# Editing a nanobody against a bAvd-like domain-containing protein

An isoleucine near the N-terminus of the target, a bAvd-like domain-containing protein, lay at the centre of the site, ringed by aromatic side chains of the starting nanobody. All structures and outcomes described here were computed predictions, not laboratory measurements.

Target sequence: MENEIPLFGHWYEFVKWLLDKTEKFPRKARFTFSNRIDNLVLDIMEWIVDARYSKKKKESLRRIDLGISRLRIHLRLCHDKRYLDNKGYEFASKQIIEAGKMVGGWRKQQGW

Starting nanobody: QVQLVESGGGLVQAGGSLRLSCAASGYTSSVSAYGWFRQAPGKEREGVAAMFLAPGLTLYADSVKGRFTISRDKGKNTVYLQMDSLKPEDTATYYCAAYNFIGPGKLTVQWGQGTQVTVSS

In silico complex, binder last:
Amino acid sequence: MENEIPLFGHWYEFVKWLLDKTEKFPRKARFTFSNRIDNLVLDIMEWIVDARYSKKKKESLRRIDLGISRLRIHLRLCHDKRYLDNKGYEFASKQIIEAGKMVGGWRKQQGW
Amino acid sequence: QVQLVESGGGLVQAGGSLRLSCAASGYTSSVSAYGWFRQAPGKEREGVAAMFLAPGLTLYADSVKGRFTISRDKGKNTVYLQMDSLKPEDTATYYCAAYNFIGPGKLTVQWGQGTQVTVSS
Repeated sequence: MENEIPLFGHWYEFVKWLLDKTEKFPRKARFTFSNRIDNLVLDIMEWIVDARYSKKKKESLRRIDLGISRLRIHLRLCHDKRYLDNKGYEFASKQIIEAGKMVGGWRKQQGW
Repeated sequence: QVQLVESGGGLVQAGGSLRLSCAASGYTSSVSAYGWFRQAPGKEREGVAAMFLAPGLTLYADSVKGRFTISRDKGKNTVYLQMDSLKPEDTATYYCAAYNFIGPGKLTVQWGQGTQVTVSS
């Protein structure tokens, strides 16, 4: 519970910020980068919710870790394509690192 | 800033019920989530239940699911923890917490003073 509240709150605020960014991507990027990023960050939010159940907790935390790794790749490509400027990319990268630390702490608390 | 005052703790026999209250005052419009935590002697503090005000999500520790219910009276700025089917293992000091998620990477938390719950067999 001590990790769940900060993780959910952090991700919720990050998602709001990121969805605003992907909304402003060029029209040609909407069905590639915007759509994939939006779906992935919303899936991660749902996996954070699912991690509250003991049956789903280990798998959900694993999916969040993998999702964060996939998101990092997508955001790097968005930066390389200049859909995100340096400041936006640095901020997003920091938020992903913070989320990964919270998931890592949660997994360690479980003995994983 | 938010101030939290817990009440409703006491002594109860196993199988009994208690309702804890957490009265919030001050800048309560900034609160994004409330949590209930507990700490038994010699143990680390653990989360019991939480409520996010938007989108209305509730979370429960596995040990209390089906027995405890978090709820809120918006008009009174009060958060409740209904504790049913109490066990001696639920004996602890119970704390209320208020979370403010100001923006990405920004988080503040305020704690109440705690209320003692003792469950006898």

Residues were numbered sequentially along each chain, not by an antibody convention. Each step edited the baseline, the best binder so far.

## Step 1: S32F, L59I and L107Q

Binder L59 in CDR2 lay against target M1 and R52, and L107 in CDR3 against target P6, while S32 in CDR1 had no lasting partner. Predicted affinity improved, and this design became the baseline. I59 kept the leucine's partners, F32 covered target G9, and Q107 added a hydrogen bond to the target P6 backbone. Glycine probably left room for a ring against the helix, although no edit was tested alone.

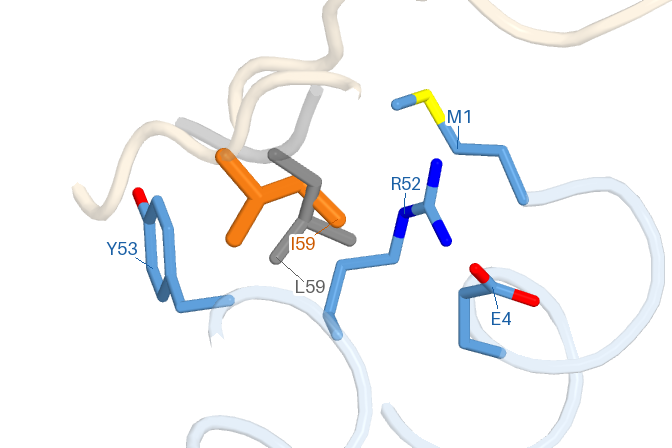
L59I beside target M1, E4, R52 and Y53, with the old side chain gray, the new orange and target residues blue. The close-ups each come from a single predicted structure, whose polar contacts are dashed; only those that persist from model to model count as bonds in the text.

## Step 2: A54G, I59F and F101P

Binder A54 in CDR2 grazed target F8 and Y12, I59 met target M1 and R52, and F101 in CDR3 covered target G9 and E13. With these edits, predicted affinity fell steeply, and no reliable pose emerged. Proline may have distorted CDR3 while removing its ring from the helix.

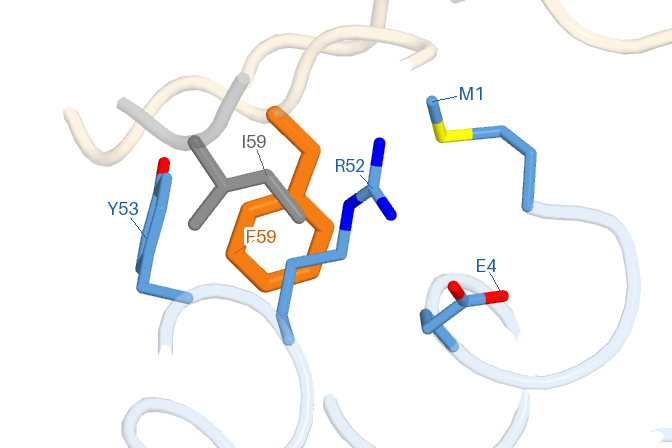
I59F beside target M1, E4, R52 and Y53.

## Step 3: F32S, A54P and I59L

Binder F32, on target G9, and I59, on target M1 and R52, reverted, while the lightly engaged A54 became proline. Predicted binding was worse than the baseline's. S32 and P54 made no stable contact, and L59 kept only target R52, suggesting that lost packing was responsible.

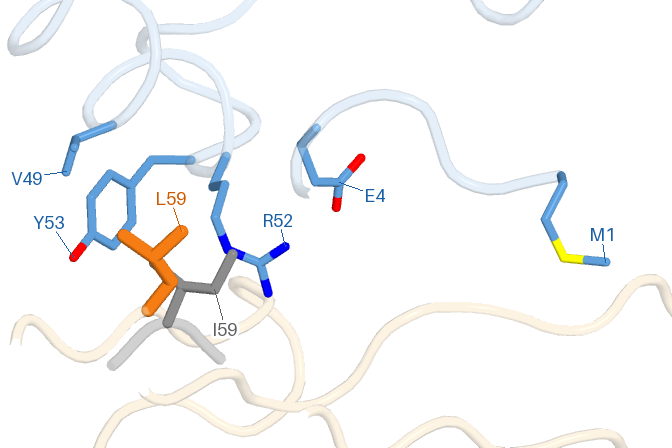
I59L beside target M1, V49 and R52.

## Step 4: F52Y, I59F, F101W and G105P

Binder F52 in CDR2 rested on target I5 and F8, and G105 in CDR3 brushed target H10 and Q95; I59 and F101 sat as before. The edits were computed to hurt binding. Yet Y52 hydrogen-bonded to the target E4 and I5 backbone, W101 added target H10, and P105 met target Q95. F59 lost target M1, and burying the new hydroxyl may also have been costly.

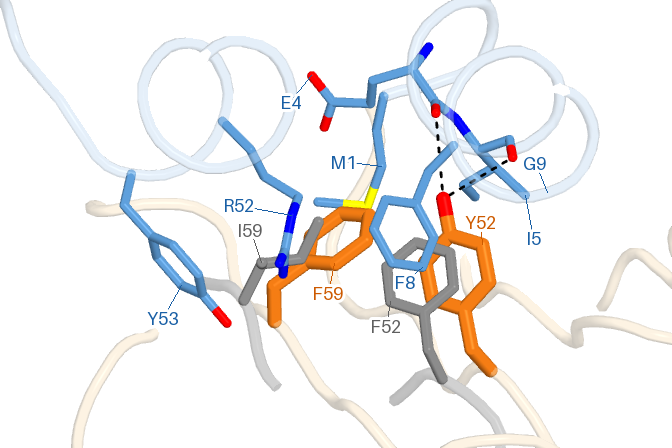
I59F and F52Y beside target M1, I5, F8 and R52.

## Step 5: A33L, F52A and A54V

Binder A33 in CDR1 skimmed target I5, F52 covered target I5 and F8, and A54 bordered target F8 and Y12. Modelling suggested much looser binding and gave no dependable placement. Removing the ring probably left a hydrophobic gap that larger neighbours could not fill.

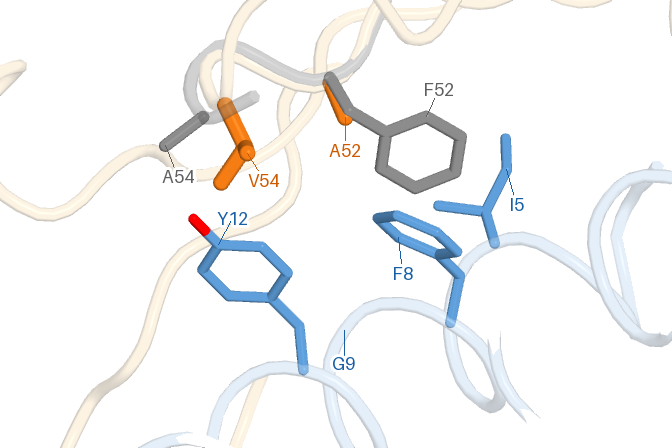
F52A and A54V laid onto the baseline pose, beside target I5, F8 and Y12.

## Step 6: A54Y, F101L and G105S

Binder F101 spanned target G9 and E13, whereas A54 and G105 made only glancing contacts. With these edits, recognition was expected to deteriorate. Y54 reached target Y12, and S105 hydrogen-bonded to target Q95 and touched E98, but L101 lost target G9. Peripheral gains apparently could not replace a flat ring on the helix.

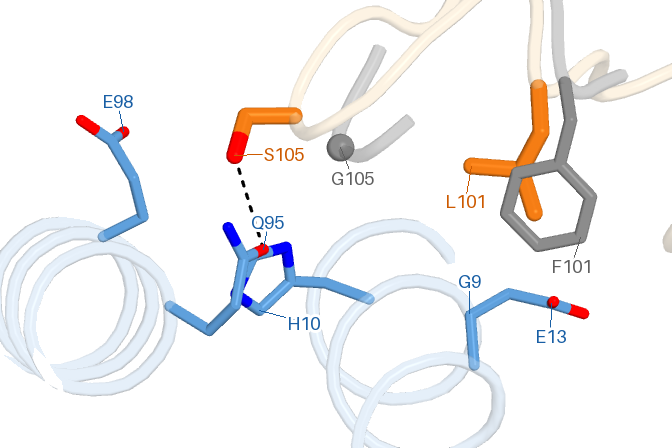
F101L and G105S beside target G9, E13, Q95 and E98.

## Step 7: F32L, A50L and I59Q

Binder F32 lay on target G9, A50 in CDR2 on target M1 and I5, and I59 on target M1 and R52. Predicted affinity was severely compromised, and the pose was uncertain. Leucine may have crowded target I5, while glutamine made a nonpolar contact polar.

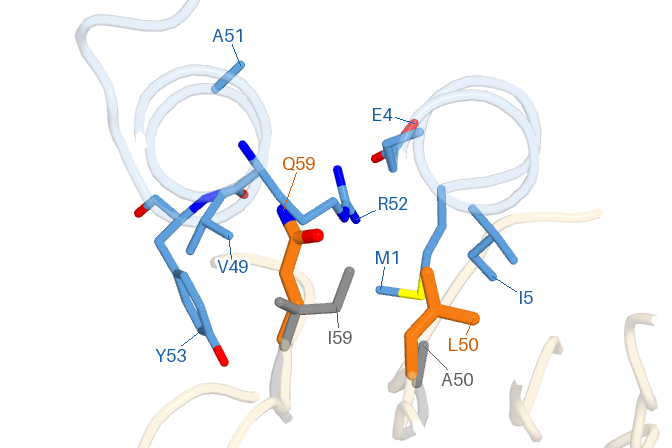
I59Q and A50L laid onto the baseline pose, beside target M1, I5 and R52.

## Step 8: L57S, I59F and P104A

Binder L57 in CDR2 touched target F8 and V49, I59 met target M1 and R52, and P104 in CDR3 grazed target F91. Once these were replaced, modelled affinity declined. S57 hydrogen-bonded to target R52, F59 added target E4, and A104 had no regular partner. The polar bond probably repaid little of the leucine's hydrophobic packing.

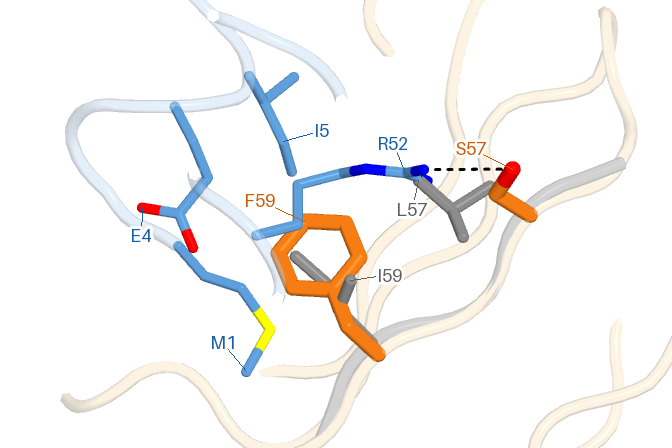
I59F and L57S beside target M1, E4 and R52, with the old binder laid onto the new pose.

## Step 9: V31I, F32S, A54P and I59L

The edits of step 3, affecting contacts with target G9, M1 and R52, returned with one at binder V31, a CDR1 residue without a steady partner. Predicted binding fell below the baseline's. S32 lost target G9 and L59 lost target M1, which seemingly outweighed new CDR3 contacts with target E13, F14 and Q95.

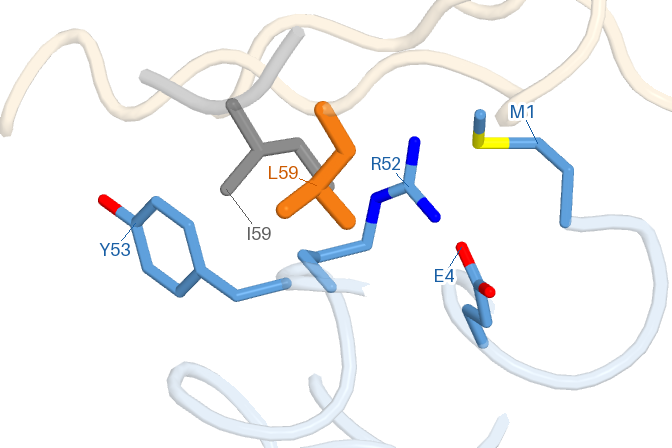
I59L beside target M1, E4, R52 and Y53.

## Step 10: F52L, A54K and Y99D

Binder F52 met target I5 and F8, Y99 in CDR3 met target I5 and P6, and A54 bordered target Y12. The edits hurt computed binding badly, leaving no credible pose. Stripping both rings from target I5 and placing a charge beside it probably disrupted the hydrophobic centre.

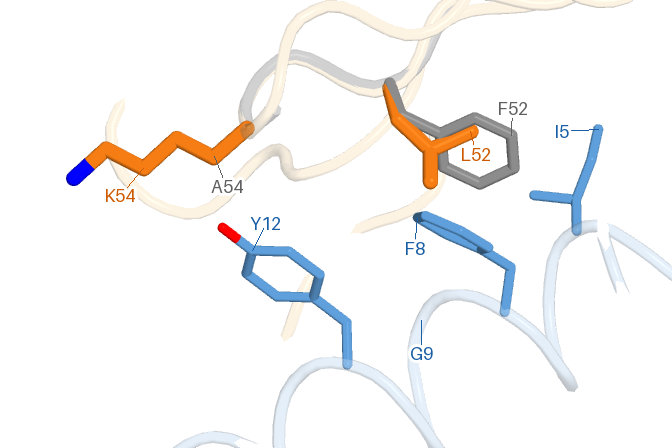
F52L and A54K laid onto the baseline pose, beside target I5, F8 and Y12.

## Step 11: A50P, Y99E and F101L

Binder A50 and Y99 flanked target I5, and F101 covered target G9 and E13. Modelling indicated far looser binding, without a settled orientation. Glutamate, like aspartate, probably suited the nonpolar target I5 and P6 poorly, though proline could also have disturbed the binder's strand.

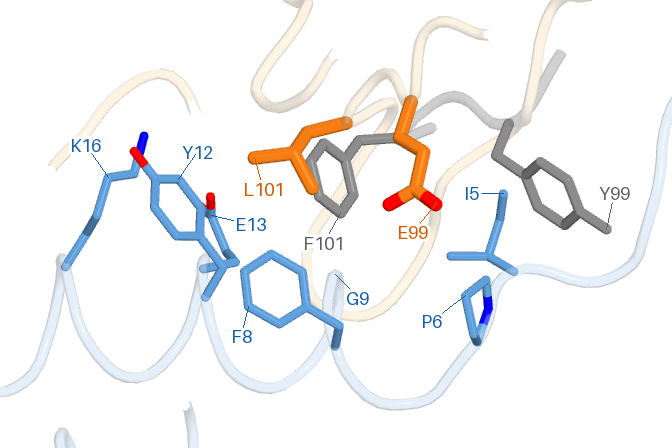
F101L and Y99E beside target I5, P6, G9 and E13.

## Step 12: A50V, F52R and T58G

Binder A50 and F52 shared target I5, while T58 in CDR2 had no persistent contact. Recognition was predicted to deteriorate sharply, and the binder could not be placed with confidence. A charged arginine against target I5 and F8 was a plausible cause, as was crowding by valine.

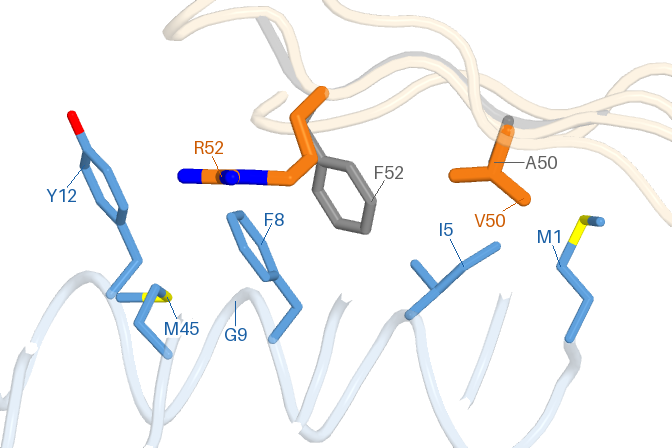
F52R and A50V laid onto the baseline pose, beside target M1, I5 and F8.

## Step 13: A33L, F52V and L57V

Binder F52 and L57 together covered target I5, F8 and V49, with A33 just reaching target I5. Predicted affinity was heavily compromised, and no trustworthy complex resulted. The valines were hydrophobic but probably too short to span this patch.

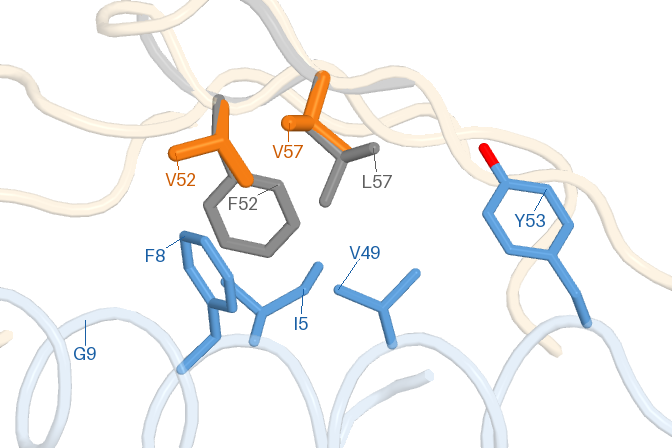
F52V and L57V laid onto the baseline pose, beside target I5, F8 and V49.

## Step 14: V31I, P55V and F101Y

Binder P55 in CDR2 touched target F8, F101 lay on target G9 and E13, and V31 had no stable partner. With these edits, predicted affinity climbed, giving a new baseline. Y101 kept the ring's contacts and hydrogen-bonded to the target G9 backbone, V55 met target F8 and Y12, and I31 stayed unengaged. Extending these contacts without sacrificing them probably helped.

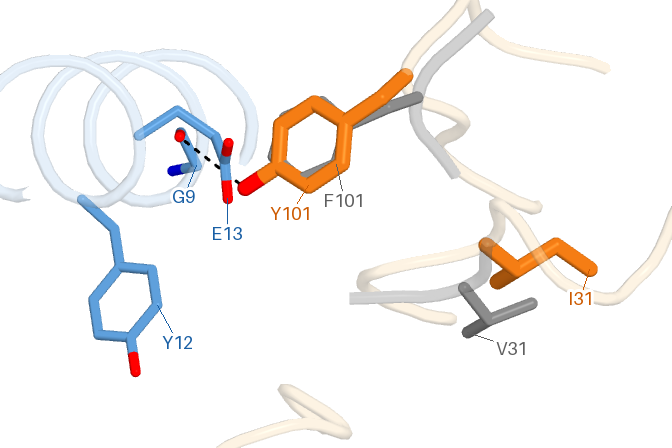
F101Y and V31I with target G9, Y12 and E13.

## Step 15: F52Y, A54T, I59F and G105N

Binder F52 covered target I5 and F8, A54 now met target Y12, I59 met target M1, E4 and R52, and G105 brushed target Q95. Predicted binding was poorer than the baseline's. Y52 hydrogen-bonded to target R52, and N105 to target H10 and Q95. However, F59 left target M1, binder F37 left target I5, and binder L57 left target F8, suggesting that central packing mattered more.

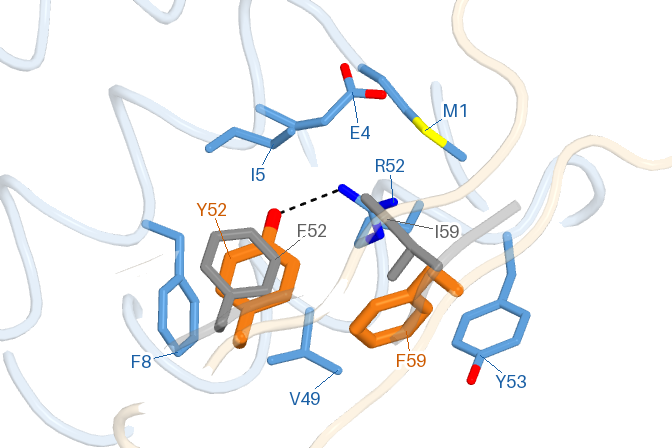
F52Y and I59F beside target M1, I5, F8 and R52.

## Step 16: A33P, F52L and I59H

Binder A33 skimmed target I5, F52 covered target I5 and F8, and I59 lay against target M1, E4 and R52. The edits greatly hurt computed binding, and the pose was unresolved. Leucine again seemed a poor substitute for the ring, though either other edit could have contributed.

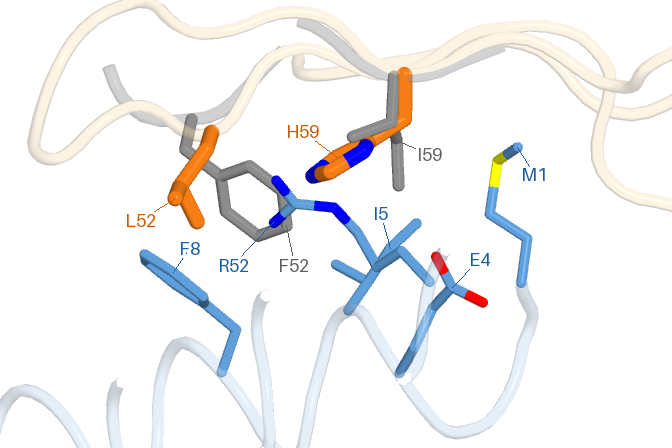
F52L and I59H laid onto the baseline pose, beside target M1, I5, F8 and R52.

## Step 17: I59H, G105A and Q107N

Binder Q107 hydrogen-bonded to the target P6 backbone, I59 met target M1, E4 and R52, and G105 grazed target H10, F91 and Q95. Modelling suggested much weaker binding, with no convincing pose. Asparagine may have fallen short of that backbone, and histidine may have packed poorly against target M1.

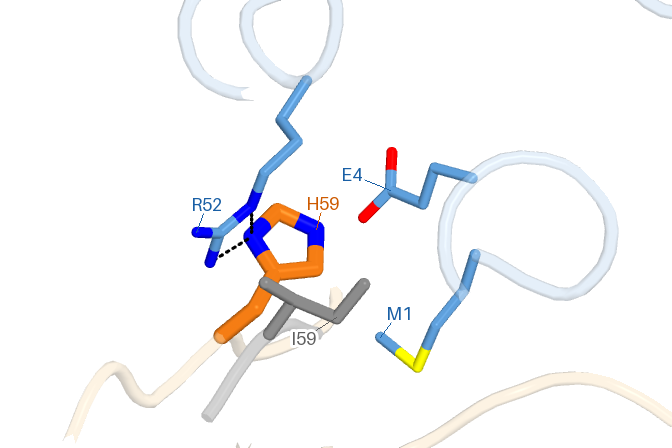
I59H beside target M1, E4 and R52.

## Step 18: S30R, Y34M, N100L and V109S

Binder S30 and Y34 in CDR1, and N100 and V109 in CDR3, all lacked steady target contacts. Recognition was predicted to improve, and the edits were kept. The new residues were equally unengaged, and binder V55 lost target F8 and Y12, so the contacts did not explain the gain.

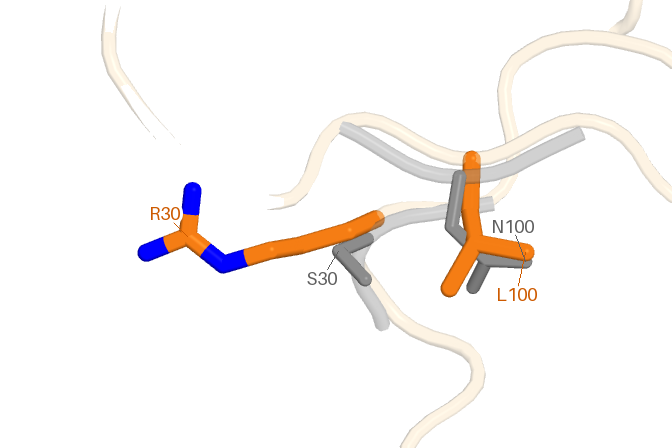
S30R and N100L, with no target residue near enough to draw.

## What the target favored

The best design combined steps 1, 14 and 18. It was predicted to bind far better than the starting nanobody, with moderate confidence in its interface.

Final nanobody: QVQLVESGGGLVQAGGSLRLSCAASGYTSRIFAMGWFRQAPGKEREGVAAMFLAVGLTIYADSVKGRFTISRDKGKNTVYLQMDSLKPEDTATYYCAAYLYIGPGKQTSQWGQGTQVTVSS

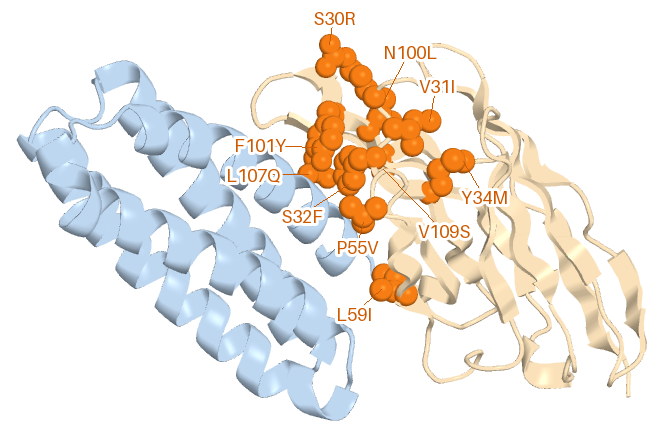
The final complex, with the target pale blue, the binder pale orange and side chains that differ from the start as orange spheres.

Because edits always came in groups, preferences at single positions remained inferences. The predictions favored a hydrophobic enclosure for target I5 and F8, built from aromatic binder F37, F52 and Y99, a small A50 and an aliphatic L57. They also favored isoleucine at binder 59 against target M1 and R52, rings at binder 32 and 101 over target G9, and hydrogen bonds from binder Y101 and Q107 to the target backbone. At the rim, binder R45 formed a salt bridge with target E2, while binder D62 and the T58 backbone hydrogen-bonded to target S54 and R52, respectively.

The predictions disfavored designs that replaced binder F52, placed charge beside target I5, enlarged binder A33, A50 or G105, or made binder position 59 aromatic or polar. New hydrogen bonds did not appear to compensate for lost packing at the centre.